# Side-chain swaps in a helical minibinder against a bacterial cyclophilin-like domain

The site on this bacterial cyclophilin-like domain-containing protein mixes aromatic rings and prolines with charged side chains and exposed loop backbone. A binder has to cover the nonpolar surfaces while supplying partners for the polar groups it shields from water. Here a 65-residue minibinder is varied one swap at a time, and each variant is compared with the best design so far, the current lead. All structures and outcomes are computed, and no affinity is measured.

Target sequence: MPLMPQTTFAQQQTPSNGQERGMNISMLAGDKVVTFHLEDSATTRDFVAMLPLELRLEDYAATEKIGTLPRKLDVSGAAAGSTPVEGDIAYYAPWGNLAIYHKGFEYSPGLVRLGRIKSGIETIRKPGAVAVRFEVTKD

Starting binder sequence: MKEKERKEAEEQIKNNREQLKILAELLEFMLASGDMDDDMFRRFLKGLRNLIEEMKEFEEELKKQ

Here is the predicted structure of the unmutated complex.
């Protein structure tokens, strides 16, 4: 019985197969860390270009923490609005703020979804303003 | 009322007050800028109503103590 090729195929992972598009970022809040996965878009690339970024986050509407960005983000190609759900991180273009949701909210024209919380949502739920630092997550 | 429950209640009352201050500051900003459209104002009002509902739920929880 002749031997067929003995090579188990050496699997080379390609970015186009099973690889998530987008970026991972971390938010440091004292000794707590919140992690996010951001979708790939003009807006998220513009946001990531600002990192590392320090902000003060404040509670708003019993649904989210918000922080004003030092400049407006590029919203080219963004949908006209979105309906946020728990765990979303978004940019509200009319006010120029980042919004991190721990509860859902109504459809909001001008709200650009950036991505989702991967871990640490309890830090977002905790009442009270918090000083934070956003950084690109190293894999 | 136990001390832990009292501290949690005081922290929630403080947080409710801080959120009201943020809402007031945002309204003043929109009025001063002259840049309030209907969608922004509706979002502001929904935020206010959500906070009011949370405050009502908190008051109901305090009555059960």

The starting binder presents two helices. The first runs past target Pro127, Glu58, Asp59 and Tyr60 toward Trp95. The second returns from target Pro94 and Trp95 past Glu64, Phe105 and Glu106 to Ala62. Every swap is in the binder.

1. Gln12Ile leaves predicted affinity about the same. Binder Gln12, in the first helix, only grazes target Pro127, and the isoleucine keeps no steady contact with the target. The position appears too peripheral here for a nonpolar side chain to bury useful surface. The starting design remains the lead.

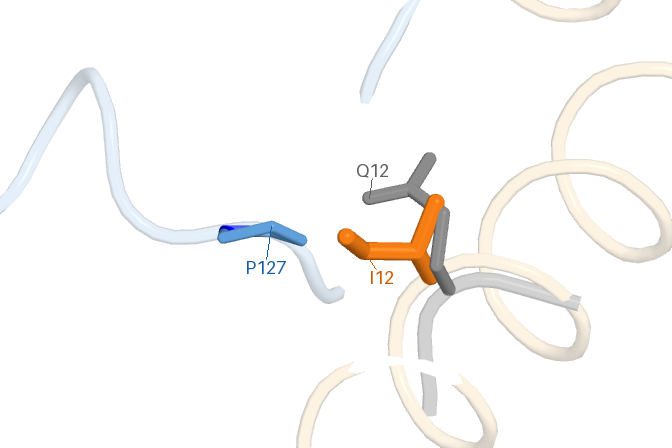
Gln12Ile beside target Pro127, with the old side chain in gray, the new one in orange and target residues in blue. Here and below, any dashes link polar atoms that lie close in one sampled model; some don't hold up in repeat predictions, and the text doesn't count them.

2. Gly47Arg is expected to reduce affinity sharply. Binder Gly47, in the second helix, lies in faint contact with target Tyr60, Ala61 and Phe105. With arginine, the model cannot place the binder reliably. Glycine may be what lets the helix approach this surface, leaving no room for a long, charged side chain. The swap is dropped.

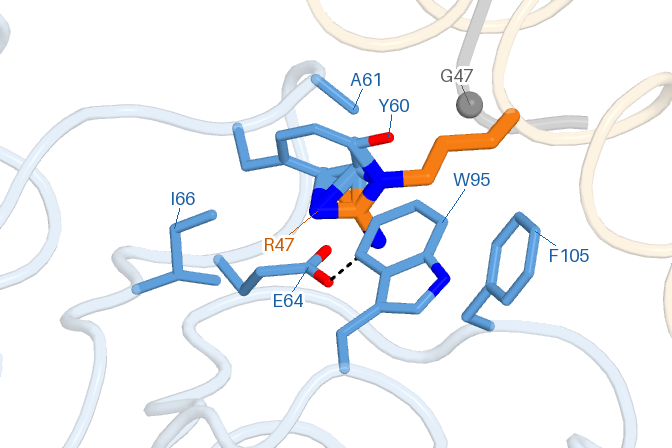
Gly47Arg with target Tyr60, Ala61, Glu64, Ile66, Trp95 and Phe105.

3. With Leu26Ser, predicted affinity falls. Binder Leu26 extends from the first helix to rest against target Tyr60 and Trp95, whereas the serine variant has no dependable binding geometry. Serine is probably too short to cover either ring, and it also favors helices less than leucine does. The lead is unchanged.

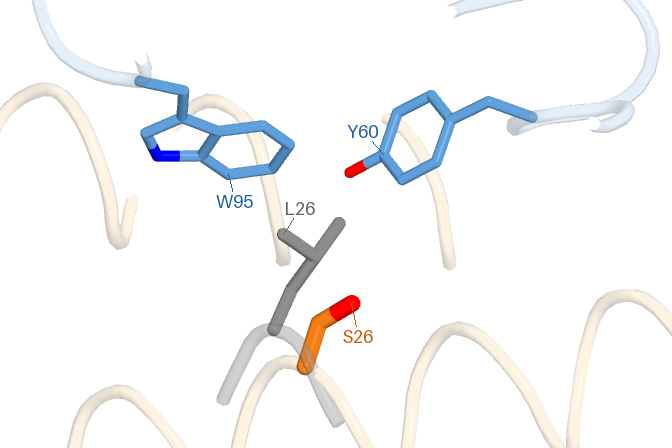
Leu26Ser with target Tyr60 and Trp95.

4. Met40Phe makes the design less likely to bind, by the model. Binder Met40, early in the second helix, lies against target Pro94 and Trp95. The phenylalanine variant's placement is uncertain, so no new contacts can be assigned. A rigid ring may fit poorly in a space to which flexible methionine can adapt. Methionine stays.

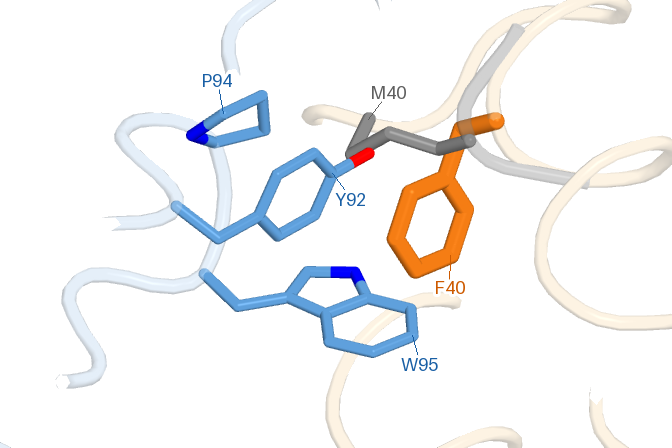
Met40Phe near target Tyr92, Pro94 and Trp95, with the variant laid onto the earlier design's pose.

5. Leu23Met is expected to enhance affinity greatly. Both leucine and methionine at this first-helix position contact target Tyr60, so the local contacts alone do not explain the gain. Across the interface, binder Asn50 now meets target Phe105 and binder Leu51 meets target Ala61. The unbranched methionine may allow both helices to settle more closely. This variant becomes the current lead.

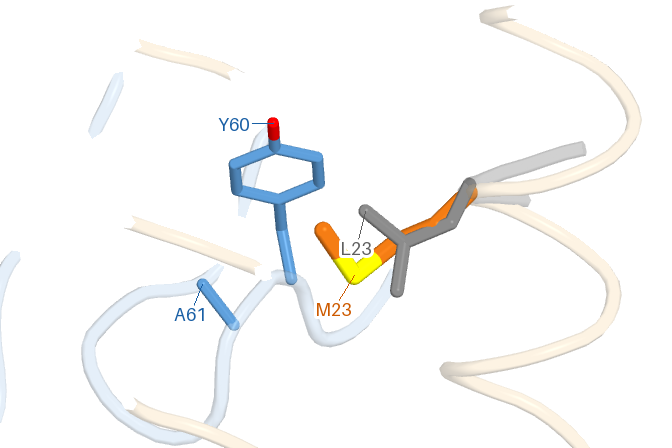
Leu23Met with target Tyr60 and Ala61.

6. Predicted affinity falls steeply with Asn50Thr. In the lead, binder Asn50 in the second helix hydrogen-bonds to the backbone of target Ala61 and leans against Phe105. Threonine only skims target Ala61, Ala62, Thr63 and Phe105. Although still polar, it is shorter and branches near the backbone, so it probably cannot reach the partner that the amide does. Asparagine is retained.

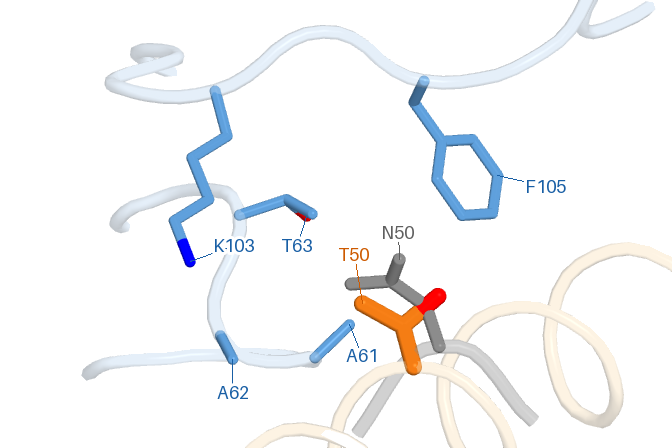
Asn50Thr with target Ala61, Ala62, Thr63, Lys103 and Phe105.

7. Met40Trp leaves the design far less likely to bind, by the model. Binder Met40 contacts target Pro94 in the current lead, while tryptophan yields no trustworthy arrangement of the complex. Together with the phenylalanine result, this suggests that the space beside target Pro94 and Trp95 is too restricted for an aromatic ring. The swap is not kept.

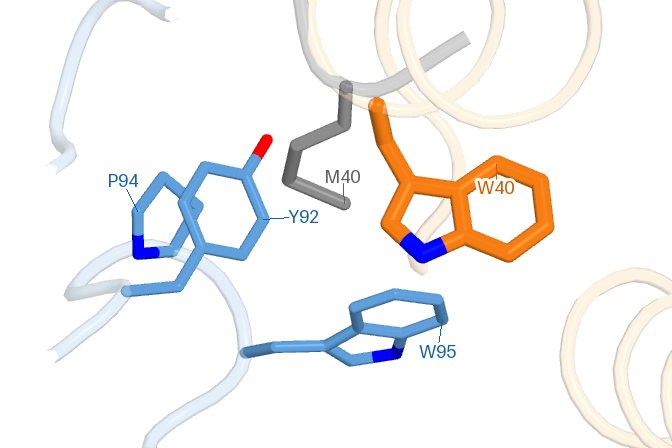
Met40Trp with target Tyr92, Pro94 and Trp95.

8. Gly47Tyr brings a large drop in predicted affinity. The binder's glycine lightly brushes target Ala61 and Phe105, and with tyrosine the model again finds no reliable fit. Arginine and tyrosine differ in charge and shape but are both large, which points to crowding as the shared problem. Small replacements are untested, and glycine remains.

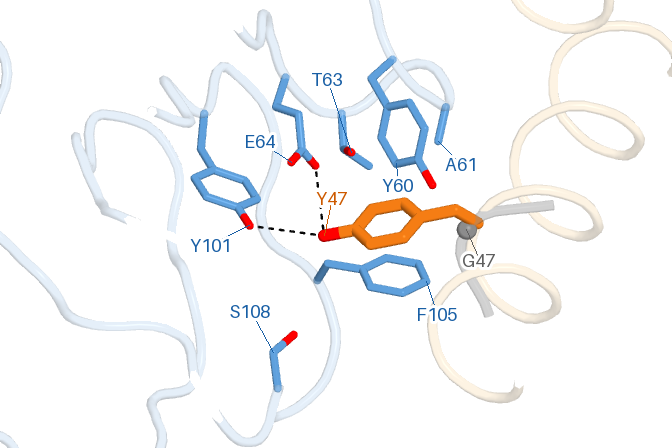
Gly47Tyr among target Tyr60, Ala61, Thr63, Glu64, Tyr101, Phe105 and Ser108.

9. With Met40Val, predicted affinity rises. Where the lead's methionine contacts target Pro94, valine contacts both Pro94 and Trp95. Binder Phe44, one helical turn away, also gains contact with Trp95, although binder Asn50 loses its packing against target Phe105. A compact nonpolar side chain seems to let the helix sit closer to the tryptophan, consistent with the results for the bulky rings. The new lead carries Leu23Met and Met40Val.

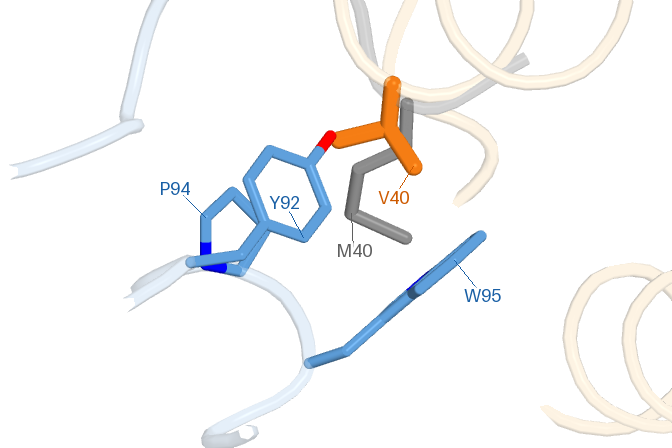
Met40Val with target Tyr92, Pro94 and Trp95.

10. Asn50Thr, now in the valine-containing lead, is expected to reduce affinity. Binder Asn50 still hydrogen-bonds to the backbone of target Ala61, whereas threonine makes only glancing contact with Ala61, Thr63 and Phe105. The penalty is smaller than before, perhaps because the packing against Phe105 is already gone. Loss of the hydrogen bond is common to both cases and is the likely cause. The lead keeps Asn50.

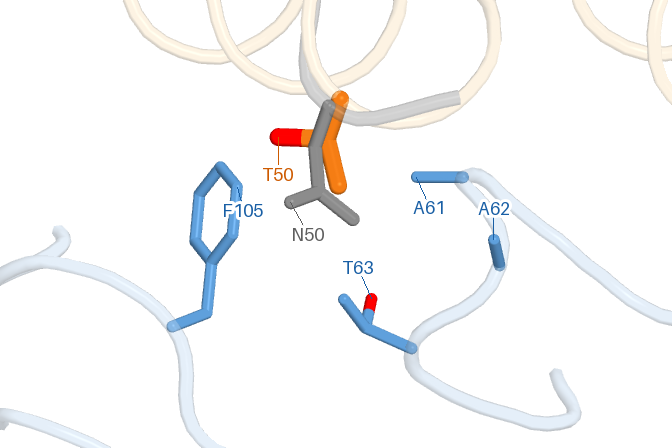
Asn50Thr with target Ala61, Ala62, Thr63 and Phe105.

11. Leu26Lys makes the design more likely to bind, by the model. Leucine contacts target Tyr60 and Trp95, and lysine keeps only Trp95, so the contacts do not account for the improvement. Unlike serine, lysine has a long hydrocarbon stem that can cover the ring while its charged tip stays in water. Its charge might also suit the acidic residues of this site, though no salt bridge appears. Leu26Lys joins the two earlier swaps in the current lead.

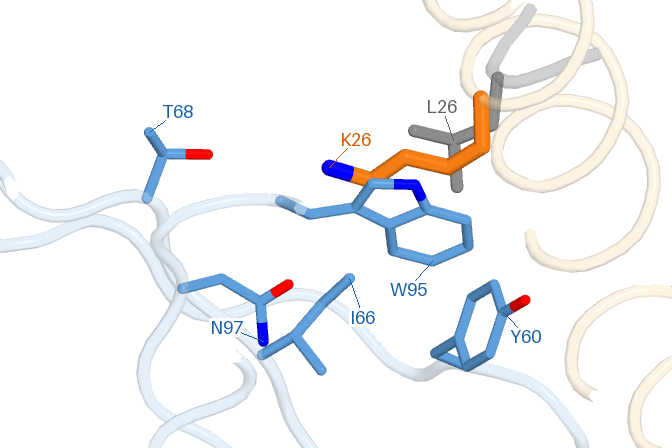
Leu26Lys with target Tyr60, Ile66, Thr68, Trp95 and Asn97.

12. Lys46Ala has no clear effect on predicted affinity. Binder Lys46, in the second helix, lies against target Phe105 and Glu106 and forms a salt bridge with the latter. Alanine stays in contact with both but gives up the ion pair. That bridge apparently contributes little, as is common when water competes for both charges. The lead retains lysine.

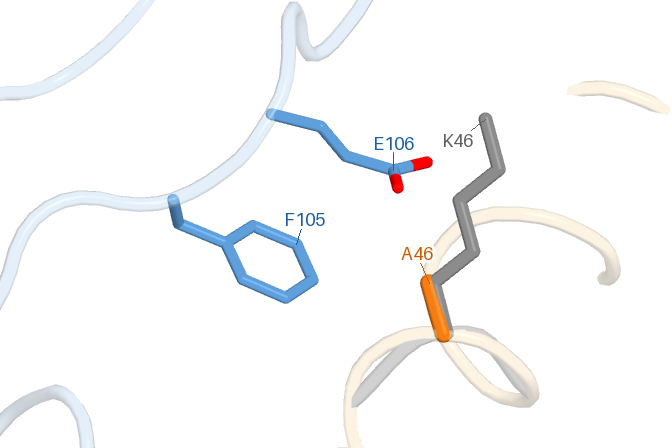
Lys46Ala with target Phe105 and Glu106.

13. Met23Gln is expected to reduce affinity severely. Binder Met23 now contacts target Tyr60 and Ala61. Glutamine leaves Tyr60, hydrogen-bonds to the Ala61 backbone and touches Ala61 and Ala62, and the binder shifts. Binder Glu18 gains contact with target Pro127, and binder Gln19 touches Ala62 and hydrogen-bonds to Asp59, but binder Asn15 loses its bonds to target Asp59 and Gly128. The new polar contacts seem a poor exchange for nonpolar cover of Tyr60 and the earlier seating of the helix. Methionine stays.

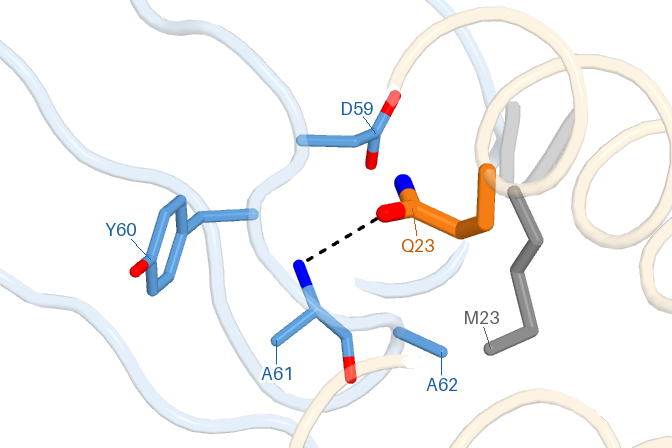
Met23Gln with target Asp59, Tyr60, Ala61 and Ala62, with the old binder laid onto the new pose.

14. Predicted affinity is essentially unchanged by Lys4Gln. Near the start of the binder's first helix, neither side chain makes lasting contact with the target. Both are polar and suit an exposed helical position, so little difference is expected despite the lost charge. The swap is not carried forward.

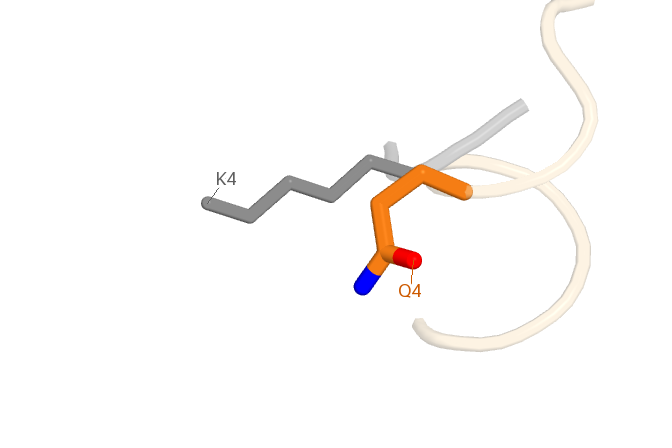
Lys4Gln, with no target residue close enough to be drawn.

15. With Asp35Met, the design is about as likely to bind as before, by the model. Binder Asp35, in the loop between the helices, just reaches target Pro94 and Trp95. Methionine packs against both, yet the added contact brings no clear benefit. Ordering a flexible side chain at the interface edge may cost about as much as it returns. The lead is unchanged.

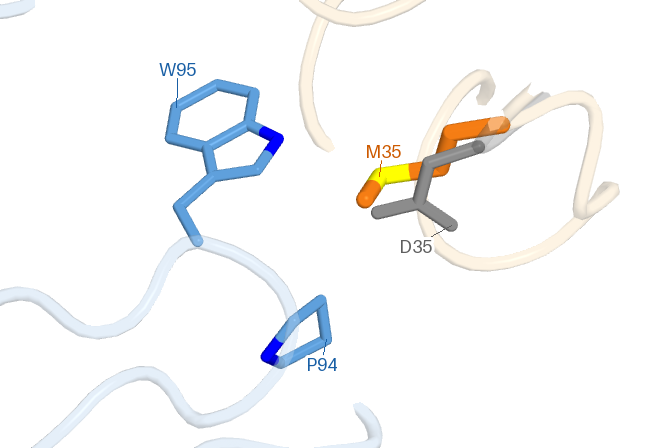
Asp35Met with target Pro94 and Trp95.

16. Asn15Ser holds predicted affinity roughly level. In the first helix, binder Asn15 hydrogen-bonds to target Asp59 and the Gly128 backbone and packs against Asp59 and Pro127. Serine preserves the Asp59 bond and the Pro127 contact but loses the rest. Meanwhile, binder Gln12 settles against target Pro127, and binder Gln19 and Ile22 reach target Tyr60, which may compensate. A small polar residue appears sufficient, but the lead keeps asparagine.

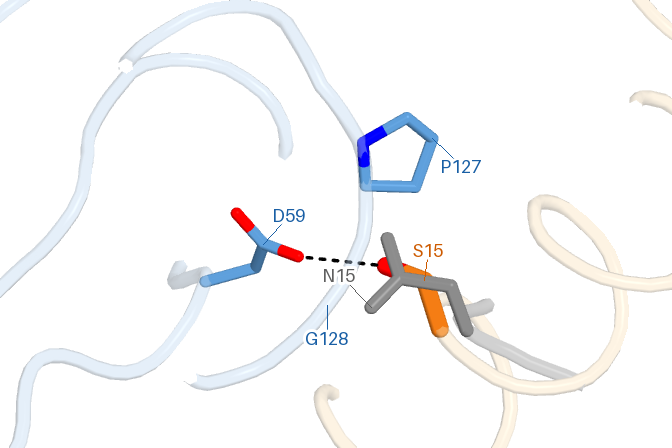
Asn15Ser with target Asp59, Pro127 and Gly128.

17. Asp35Pro is expected neither to enhance nor to reduce affinity appreciably. The aspartate's faint contact with target Pro94 and Trp95 disappears, and binder Phe44 also loses contact with Trp95. With aspartate, methionine and proline all performing similarly, this loop position seems to have little influence. Aspartate remains.

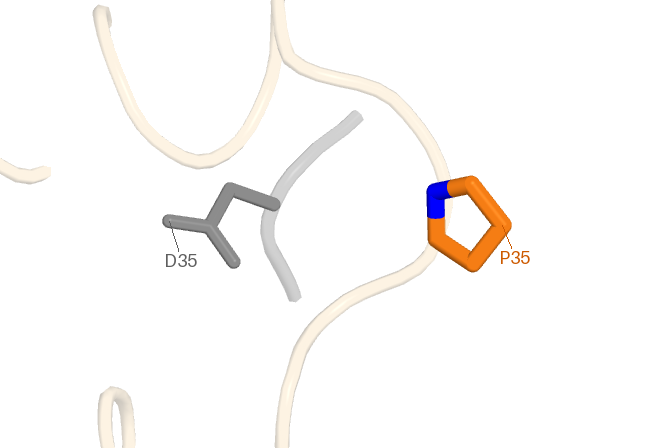
Asp35Pro, with the old binder laid onto the new pose and no target residue close enough to be drawn.

18. Asn15Arg causes predicted affinity to fall sharply. Arginine hydrogen-bonds to the backbone of target Pro127 and lies along Pro127 and Gly128, but it loses the bond to Asp59 that both asparagine and serine make, as well as asparagine's bond to Gly128. Despite its complementary charge, it forms no salt bridge with Asp59 and is probably too long to engage that nearby carboxylate. The swap is dropped.

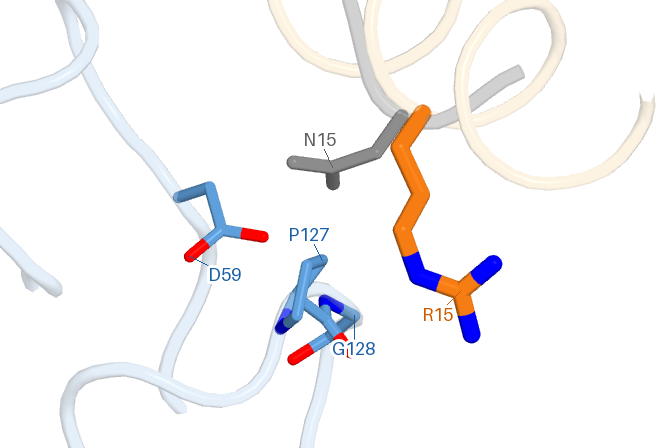
Asn15Arg with target Asp59, Pro127 and Gly128.

19. Gln12Ile, repeated in the current lead, again makes little difference to predicted affinity. Glutamine and isoleucine each only brush target Pro127. Binder Gln19 gains contact with target Tyr60, without an evident benefit. Position 12 appears peripheral in both backgrounds, and the lead stands.

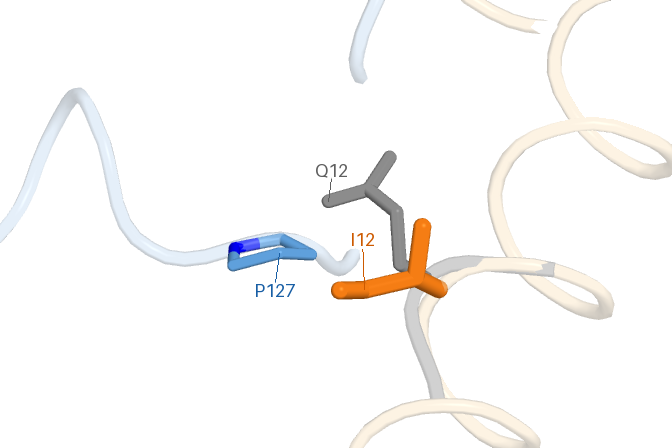
Gln12Ile beside target Pro127.

The best design overall carries Leu23Met, Leu26Lys and Met40Val. Its interface is modelled with confidence, and it is far more likely to bind than the starting design, by the model.

Final binder sequence: MKEKERKEAEEQIKNNREQLKIMAEKLEFMLASGDMDDDVFRRFLKGLRNLIEEMKEFEEELKKQ

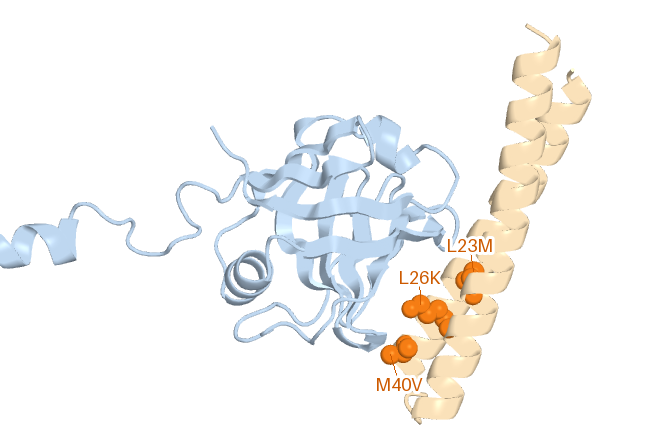
The whole final complex, with the target in pale blue, the binder in pale orange and the side chains that differ from the start as orange spheres.

On this target, the predictions favor well-fitted hydrocarbon against Tyr60, Pro94 and Trp95. Binder position 23 does best with flexible, nonpolar methionine against Tyr60, and position 40 with compact valine against Pro94 and Trp95. Position 26 favors a side chain long enough to reach Trp95, with lysine preferred to leucine. Binder Phe29, Met30 and Phe44 also surround that ring in the final model, although their contributions are untested.

The favored polar contacts come from short side chains with the right reach: Asn50 to the backbone of target Ala61, and asparagine or serine at position 15 to target Asp59. Binder Gln19 also bonds to the backbone of target Ala61 and Ala62, Arg43 engages target Glu64 and Tyr101, and Glu54 pairs with target Lys103, but none of these is varied. Binder positions 4, 12, 35 and 46 tolerate the swaps tried.

The predictions argue against large side chains in place of binder Gly47, aromatic rings at position 40, serine at 26, glutamine at 23, threonine at 50 and arginine at 15.